# A nanobody against a bacterial HMA domain

The target is a bacterial HMA domain-containing protein: MVTRVYTVPDVSCQHCVRAITEELRKIAGVQAVEVDLTSKTVRVVTEDGVPEELVRRGIEAAGYSIAA

The starting binder is a nanobody (VHH): EVQLVESGGGVVQPGRSLRLSCAASGFTISFKLMHWVRQAPGKGLEWIGNIDLSGSTDYNPSLKSLVTISRDDSTNTLYLQMNSLRAEDTAIYYCARSFSNFNGDLDDFDSWGKGTLVTVSS

Predicted structure:
């Protein structure tokens, strides 16, 4: 299991949590998603073989930008 | 096979404390969001609180002063500490897990225990 944390400044409400959750649920091997609206972070737990690019693209597909 | 098994329920006197356990198998508890939920006789489900991926807890505001959720990763066990128990705390207590912190919607819980009964009675 691998945990990755992304800064996503544009998350602001429970609609954001739902949108990101539903996109990341589609990715095989994603096990859990936590969106923190205070720190503006998305924490993602995946199996070891899941490419980081798929996770990043999932967050972007939900309509949110990832900060460096 | 994912399993959640609650234990520690029983009959207790008002004002006493009780700790419930939820033994998890088939997955690692620290890689999921874990919750406690209860159902009083003839009532709907009431969310008690959760512990998130970082180990931080969040509680139903009406119960926050009475409960504490913790997790022991070495035994893969979730705990609910309840203090100053009252007759209205009589309920079946469930542990459950979820995929994300999109909360307030019990339909997002993907696994439930069978529950443990707590009866607060003289």
């Amino acid at each position: 299991m691998v945990t990755r944390v992304y800064t996503v400044p544009d998350v602001s409400c429970q609609h954001c949590v739902r949108a990101i959750t539903e996109e990341l649920r589609k990715i095989a091997g994603v096990q859990a998603v936590e969106v923190d609206l205070t720190s503006k972070t998305v924490r993602v737990v995946t199996e070891d073989g899941v490419p980081e690019e798929l996770v990043r693209r999932g967050i972007e597909a939900a309509g949110y930008s990832i900060a460096a | 096979e994912v399993q959640l098994v609650e234990s520690g329920g029983g009959v207790v006197q008002p004002g006493r404390s009780l700790r419930l356990s939820c033994a998890a198998s088939g997955f690692t508890i620290s890689f999921k969001l874990m919750h406690w939920v209860r159902q009083a006789p003839g009532k709907g489900l009431e969310w008690i609180g959760n512990i998130d991926l970082s180990g931080s807890t969040d509680y139903n505001p009406s119960l926050k002063s009475l409960v504490t959720i913790s997790r022991d990763d070495s035994t893969n066990t979730l705990y609910l500490q309840m203090n100053s128990l009252r007759a209205e705390d009589t309920a079946i207590y469930y542990c459950a897990r979820s995929f994300s912190n999109f909360n307030g919607d019990l339909d997002d819980f993907d696994s439930w225990g069978k529950g443990t009964l707590v009866t607060v009675s003289s």

The site spans a helical face of the target, with Val17, Arg18, Thr21 and Arg25, and the neighbouring strand from Gln31 to Val35. It continues across the sheet to Arg43, Val45 and the N-terminal Met1. Numbering is sequential along each chain and follows no antibody scheme.

All structures and binding outcomes here are computed predictions, not measurements. Each round edits the best design so far, the incumbent, and is judged against it.

## The helix and sheet under CDR3, CDR1 and CDR2

Round 1 changes binder Phe99 to Glu. This CDR3 ring lies between helix and strand, against target Thr21, Arg25 and Val30 through Val33, and its backbone hydrogen-bonds to that of Val33. The variant is far inferior by the score, and the model cannot place it reliably. A carboxylate probably makes a poor substitute for a ring on this largely nonpolar surface, even with Arg25 nearby.

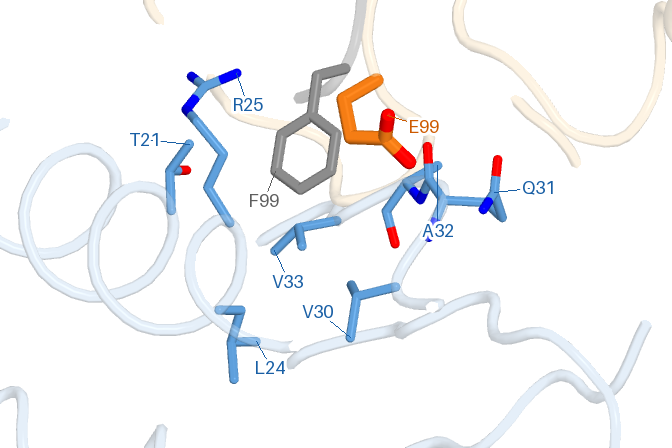
Phe99 to Glu, overlaid on the earlier pose near target Thr21, Arg25 and Val33, with the old side chain gray, the new one orange and target residues blue. Here and below, any dashes link polar atoms that lie close in one sampled model; only those that persist from model to model count as bonds in the text.

Round 2 combines Phe31 to Ser in CDR1 with Leu53 to Ile in CDR2. The phenylalanine rests on target Met1 and Val45, the leucine on Ala32, Glu34, Arg43 and Val45. By the score, the pair is far inferior. No dependable pose emerges, perhaps because the hydrophobic cover over the sheet is disrupted, though this round cannot separate the edits.

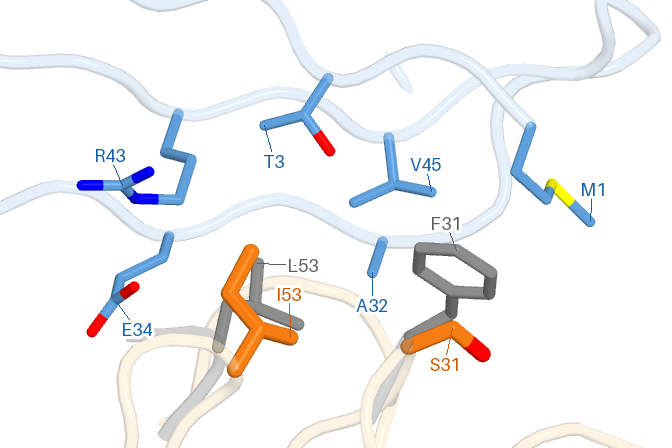
Phe31 to Ser and Leu53 to Ile, overlaid on the earlier pose near target Met1, Glu34, Arg43 and Val45.

Round 3 tries Phe99 to Leu, replacing the ring between target Thr21, Arg25 and the strand. The result is far inferior by the score, and its placement is uncertain. Hydrophobicity alone seems insufficient here, so the ring's size and flat shape probably matter.

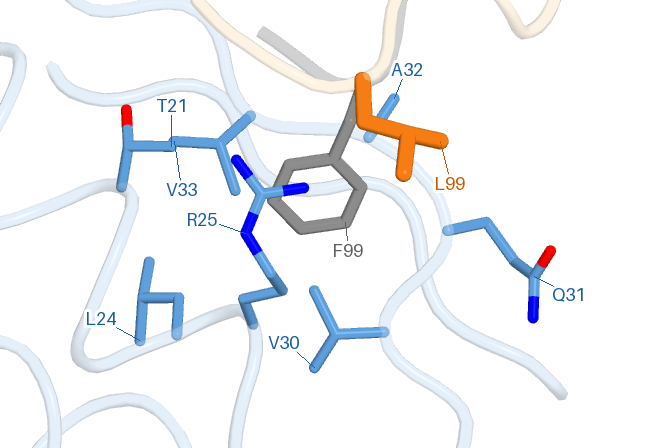
Phe99 to Leu, overlaid on the earlier pose beside target Thr21, Arg25 and Val33.

Round 4 makes two edits, Ser30 to Arg and Phe102 to Leu. The serine has no lasting target contact, while the phenylalanine leans on target Arg18. This variant is superior by the score and becomes the incumbent, with both edits carried forward. Binder Arg30 makes no steady contact, but Leu102 meets target Val17, Arg18 and Thr21, although binder Asn101 loses its backbone hydrogen bond to target Val33. Leucine may fit the helix better, but neither edit is tested alone.

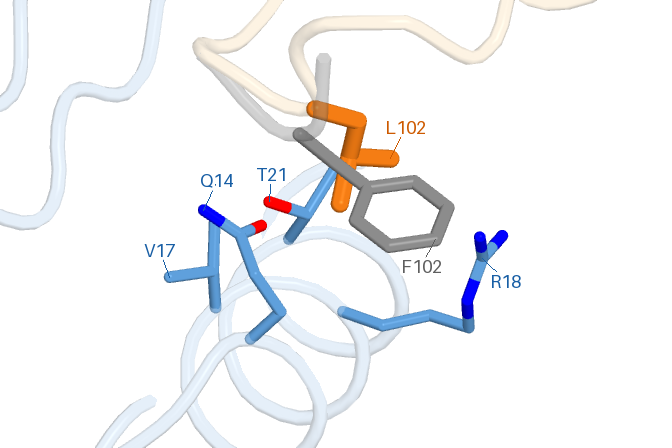
Phe102 to Leu beside target Val17, Arg18 and Thr21.

Round 5 takes Phe31 to Ser by itself, removing the ring from target Met1 and Val45. It proves far inferior by the score and has no convincing docked arrangement. A small polar side chain presumably cannot cover this hydrophobic patch. That could account for round 2, leaving the effect of binder Ile53 unknown.

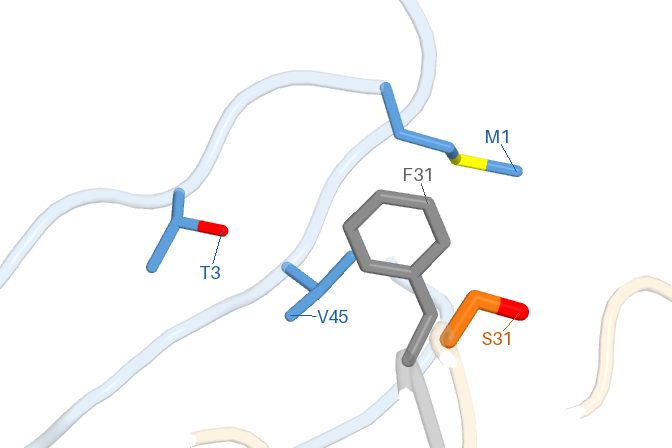
Phe31 to Ser beside target Met1, Thr3 and Val45.

Round 6 pairs Phe99 to Tyr with Asp108 to Phe. In the incumbent, the ring lies between helix and strand and the aspartate forms a salt bridge with target Arg25. The score puts this variant far below the incumbent. Binder Tyr99 hydrogen-bonds to the backbone of target Arg25 but leaves Ala32, while binder Phe108 trades the bridge for packing on target Thr21, Glu22 and Arg25. Binder Leu102 also loses target Thr21, so added bulk from either edit may be crowding the loop.

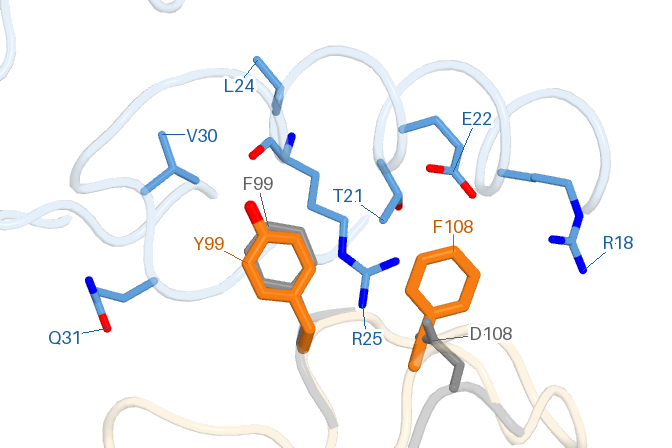
Phe99 to Tyr and Asp108 to Phe near target Thr21, Glu22 and Arg25.

## The rim of the interface

Round 7 changes Thr28 to Ser, at a CDR1 position with no persistent target contact. The two designs are comparable by the score, and threonine stays. Serine makes no steady contact either, so the missing methyl group appears to matter little.

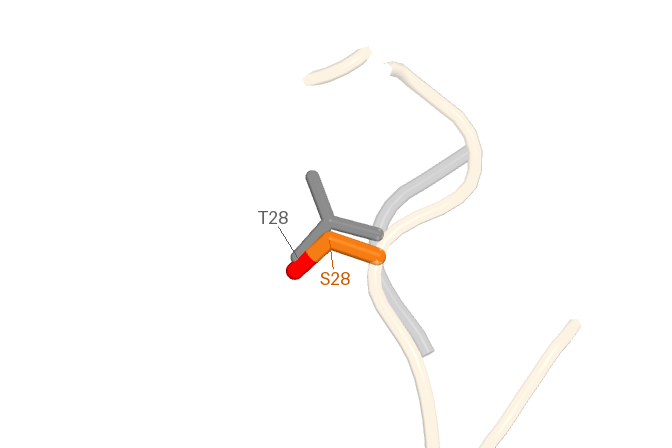
Thr28 to Ser, with no target residue close enough to draw.

Round 8 changes Asp58 to Asn, at a CDR2 position that also lacks a persistent contact. By the score it is superior, and Asn58 joins the incumbent. The asparagine still does not engage the target, though binder Leu53 gains packing on target Val33. Removing a negative charge may help indirectly, but the contacts do not establish why.

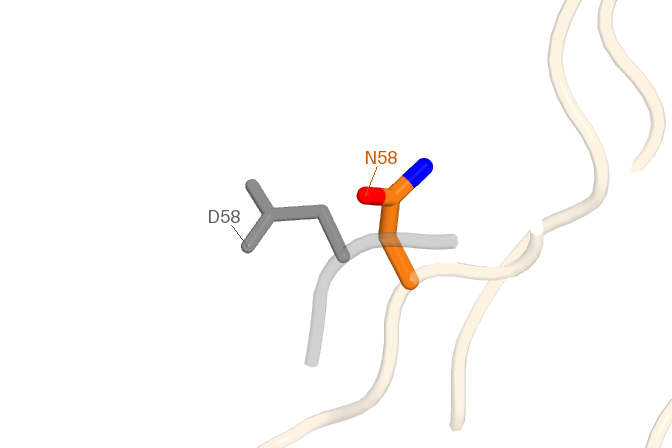
Asp58 to Asn, with no target residue within drawing range.

Round 9 tries Asp108 to Asn, neutralizing the salt-bridge partner of target Arg25. The variant is about level by the score, so aspartate remains. Asparagine only grazes the arginine. The bridge thus seems to contribute little, as is common for exposed ion pairs, and its loss alone is unlikely to explain round 6.

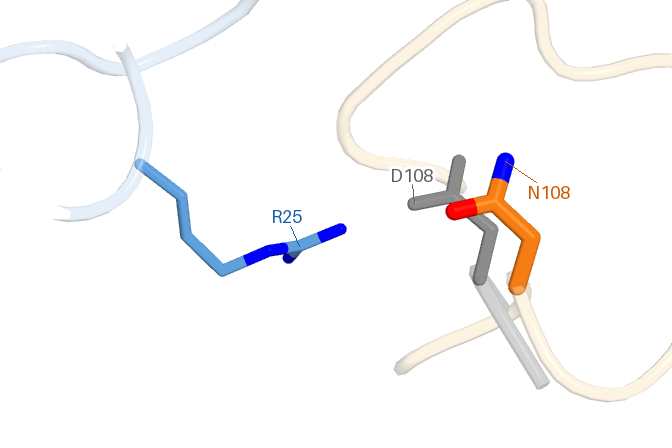
Asp108 to Asn beside target Arg25.

## The sheet around target Val45 and Glu34

Round 10 changes Phe31 to Val, where the ring covers target Met1 and Val45. This design is far inferior by the score. Valine touches both residues too, so the list of partners does not explain the drop. Its shorter side chain probably buries less of them, which also fits the serine result.

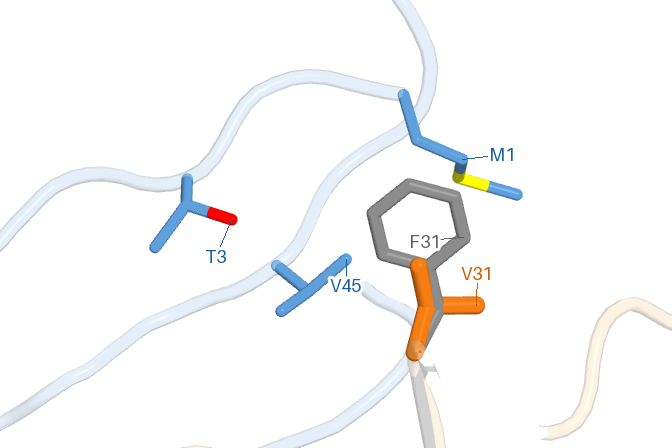
Phe31 to Val beside target Met1, Thr3 and Val45.

Round 11 changes Asp52 to Gly in CDR2. The aspartate lies against target Glu34, placing two carboxylates close together. Glycine is superior by the score and is carried forward. It hardly contacts the glutamate, and the likeliest gain is relief of charge repulsion, although extra room or backbone freedom could contribute.

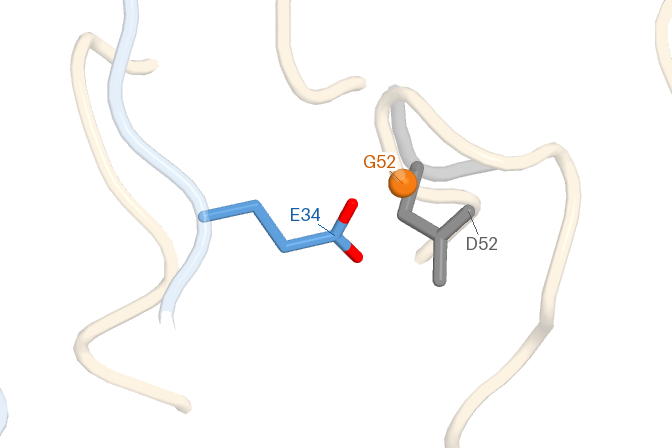
Asp52 to Gly beside target Glu34.

## The loops flanking the target's helix and strand

Round 12 changes Ser100 to Trp. The serine hydrogen-bonds to target Thr21 and sits against both Thr21 and Val33. By the score, tryptophan is far inferior. It touches target Thr21, Arg25 and Val33 but lacks the hydrogen bond, and binder Leu53, Asn101 and Leu102 lose packing on target Val33, Val35 and Val17, respectively. The large indole probably pushes its neighbours out of place.

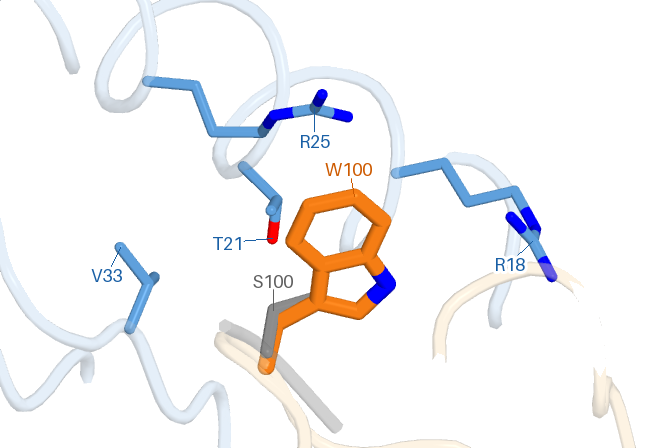
Ser100 to Trp near target Thr21, Arg25 and Val33.

Round 13 combines Ser54 to Trp with Leu102 to Ser. The old serine's backbone hydrogen-bonds to target Glu34, and the leucine covers target Val17, Arg18 and Thr21. The combination comes out far inferior by the score. Binder Trp54 rests on target Arg43 without that hydrogen bond, and binder Ser102 only brushes target Gln14, Val17 and Thr21. Binder Asn103 picks up target Gln14, while binder Leu53 leaves target Val33. Either the thinner helix packing or the altered CDR2 could be responsible.

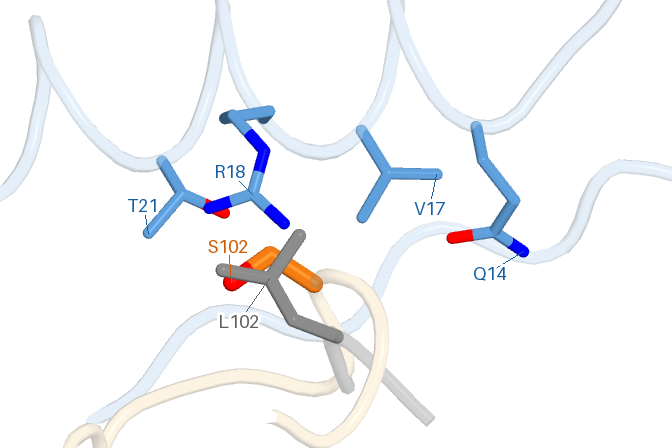
Leu102 to Ser near target Gln14, Val17, Arg18 and Thr21.

Round 14 makes Phe31 to Tyr and Phe99 to His, changing the ring on target Met1 and Val45 and the ring between helix and strand. The incumbent is far superior by the score. Tyrosine keeps the same partners, whereas histidine keeps the backbone bond to target Val33 but packs only against Arg25. Binder Ser100 also loses its hydrogen bond to target Thr21. These losses point toward the smaller, more polar histidine, but the tyrosine cannot be cleared.

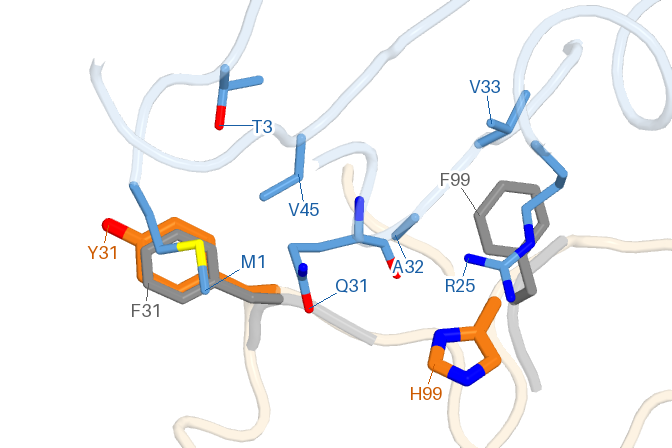
Phe31 to Tyr and Phe99 to His with target Met1, Arg25, Val33 and Val45.

Round 15 tries Ser100 to Glu, replacing the hydrogen-bond partner of target Thr21. The edit leaves the design far inferior by the score. Glutamate still bonds to Thr21 and adds a salt bridge with target Arg25, but binder Asp108 loses its own bridge. Binder Asn101 and Leu102 also lose packing on target Val35 and Arg18, respectively. As with tryptophan, a larger residue seems to gain contacts at its neighbours' expense.

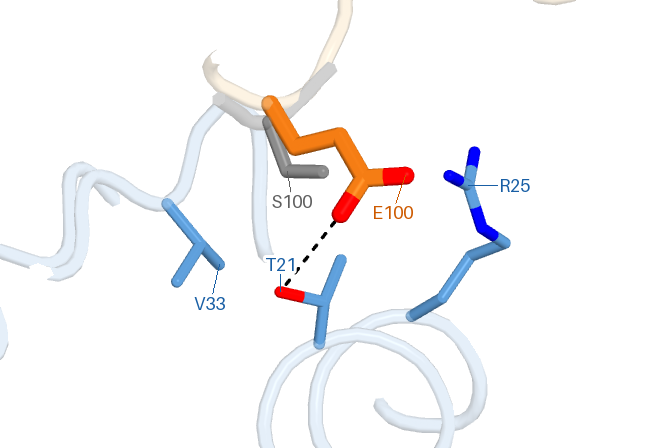
Ser100 to Glu beside target Thr21, Arg25 and Val33.

## The sheet beneath binder Leu53

Round 16 changes Leu53 to Phe. The leucine covers target Ala32, Val33, Glu34, Arg43 and Val45, with a backbone hydrogen bond to Glu34. Phenylalanine is far inferior by the score. All those contacts persist, and binder Ser54 even gains interactions with target Glu34 and Arg43, so the contacts do not explain the result. The rigid ring may simply fit less comfortably.

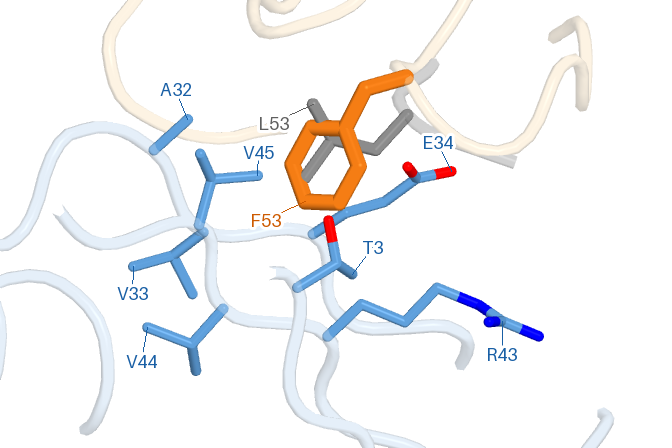
Leu53 to Phe with target Ala32, Glu34, Arg43 and Val45.

Round 17 pairs Leu33 to Phe with Ser56 to Asn in the binder. The leucine lightly touches target Ala32, Val33 and Glu34, and the serine has no regular partner. By the score, the variant is far inferior. The new ring packs against target Val33 and Glu34, and the asparagine skims Glu34. Meanwhile binder Leu53 loses target Val33, Val45 and its backbone bond to Glu34. The ring may be displacing Leu53, though the edits are not tested separately.

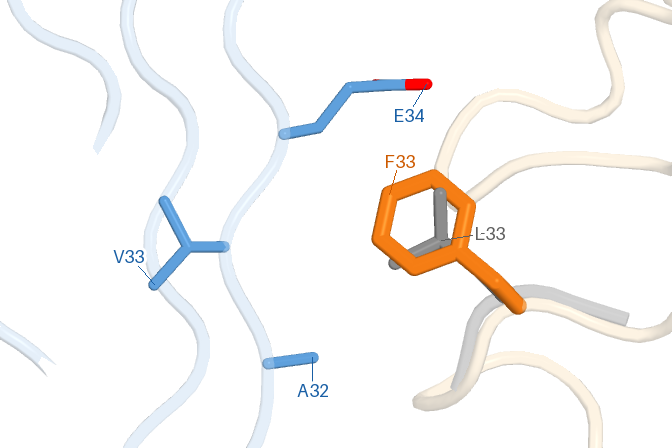
Binder Leu33 to Phe beside target Ala32, Val33 and Glu34.

## The whole interface

The best design is the incumbent from round 11: EVQLVESGGGVVQPGRSLRLSCAASGFTIRFKLMHWVRQAPGKGLEWIGNIGLSGSTNYNPSLKSLVTISRDDSTNTLYLQMNSLRAEDTAIYYCARSFSNLNGDLDDFDSWGKGTLVTVSS

It carries Ser30 to Arg, Asp52 to Gly, Asp58 to Asn and Phe102 to Leu. It is far superior to the start by the score, and its interface is predicted with confidence.

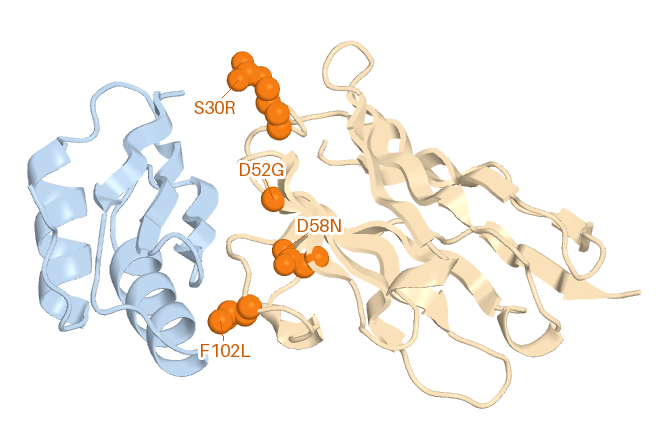
The final complex, with the target pale blue, the binder pale orange and side chains that differ from the start as orange spheres.

The predictions favor a binder built around closely fitted hydrophobic side chains. Phe99 belongs between the target's helix and strand, Phe31 over target Met1 and Val45, and Leu53 across the sheet. Leucine is favored at binder position 102 against the helix, though that evidence comes only from paired edits.

Hydrogen bonds surround this packing in the model. Binder Lys32 and Asn101 reach the backbone of target Gln31 and Val35, respectively, and the backbone of binder Leu53 and Ser54 meets target Glu34. At binder position 100, the predictions prefer a small serine that bonds to target Thr21 without disturbing its neighbours. In CDR2 they prefer neutral Gly52 and Asn58 to aspartates, while the salt bridge to target Arg25 looks optional.

For predicted binding, the things to avoid are an acid beside target Glu34, smaller replacements for binder Phe31 or Phe99, and extra bulk at binder positions 53 and 100. A new contact is no sure gain here, particularly when it costs the neighbouring residues theirs.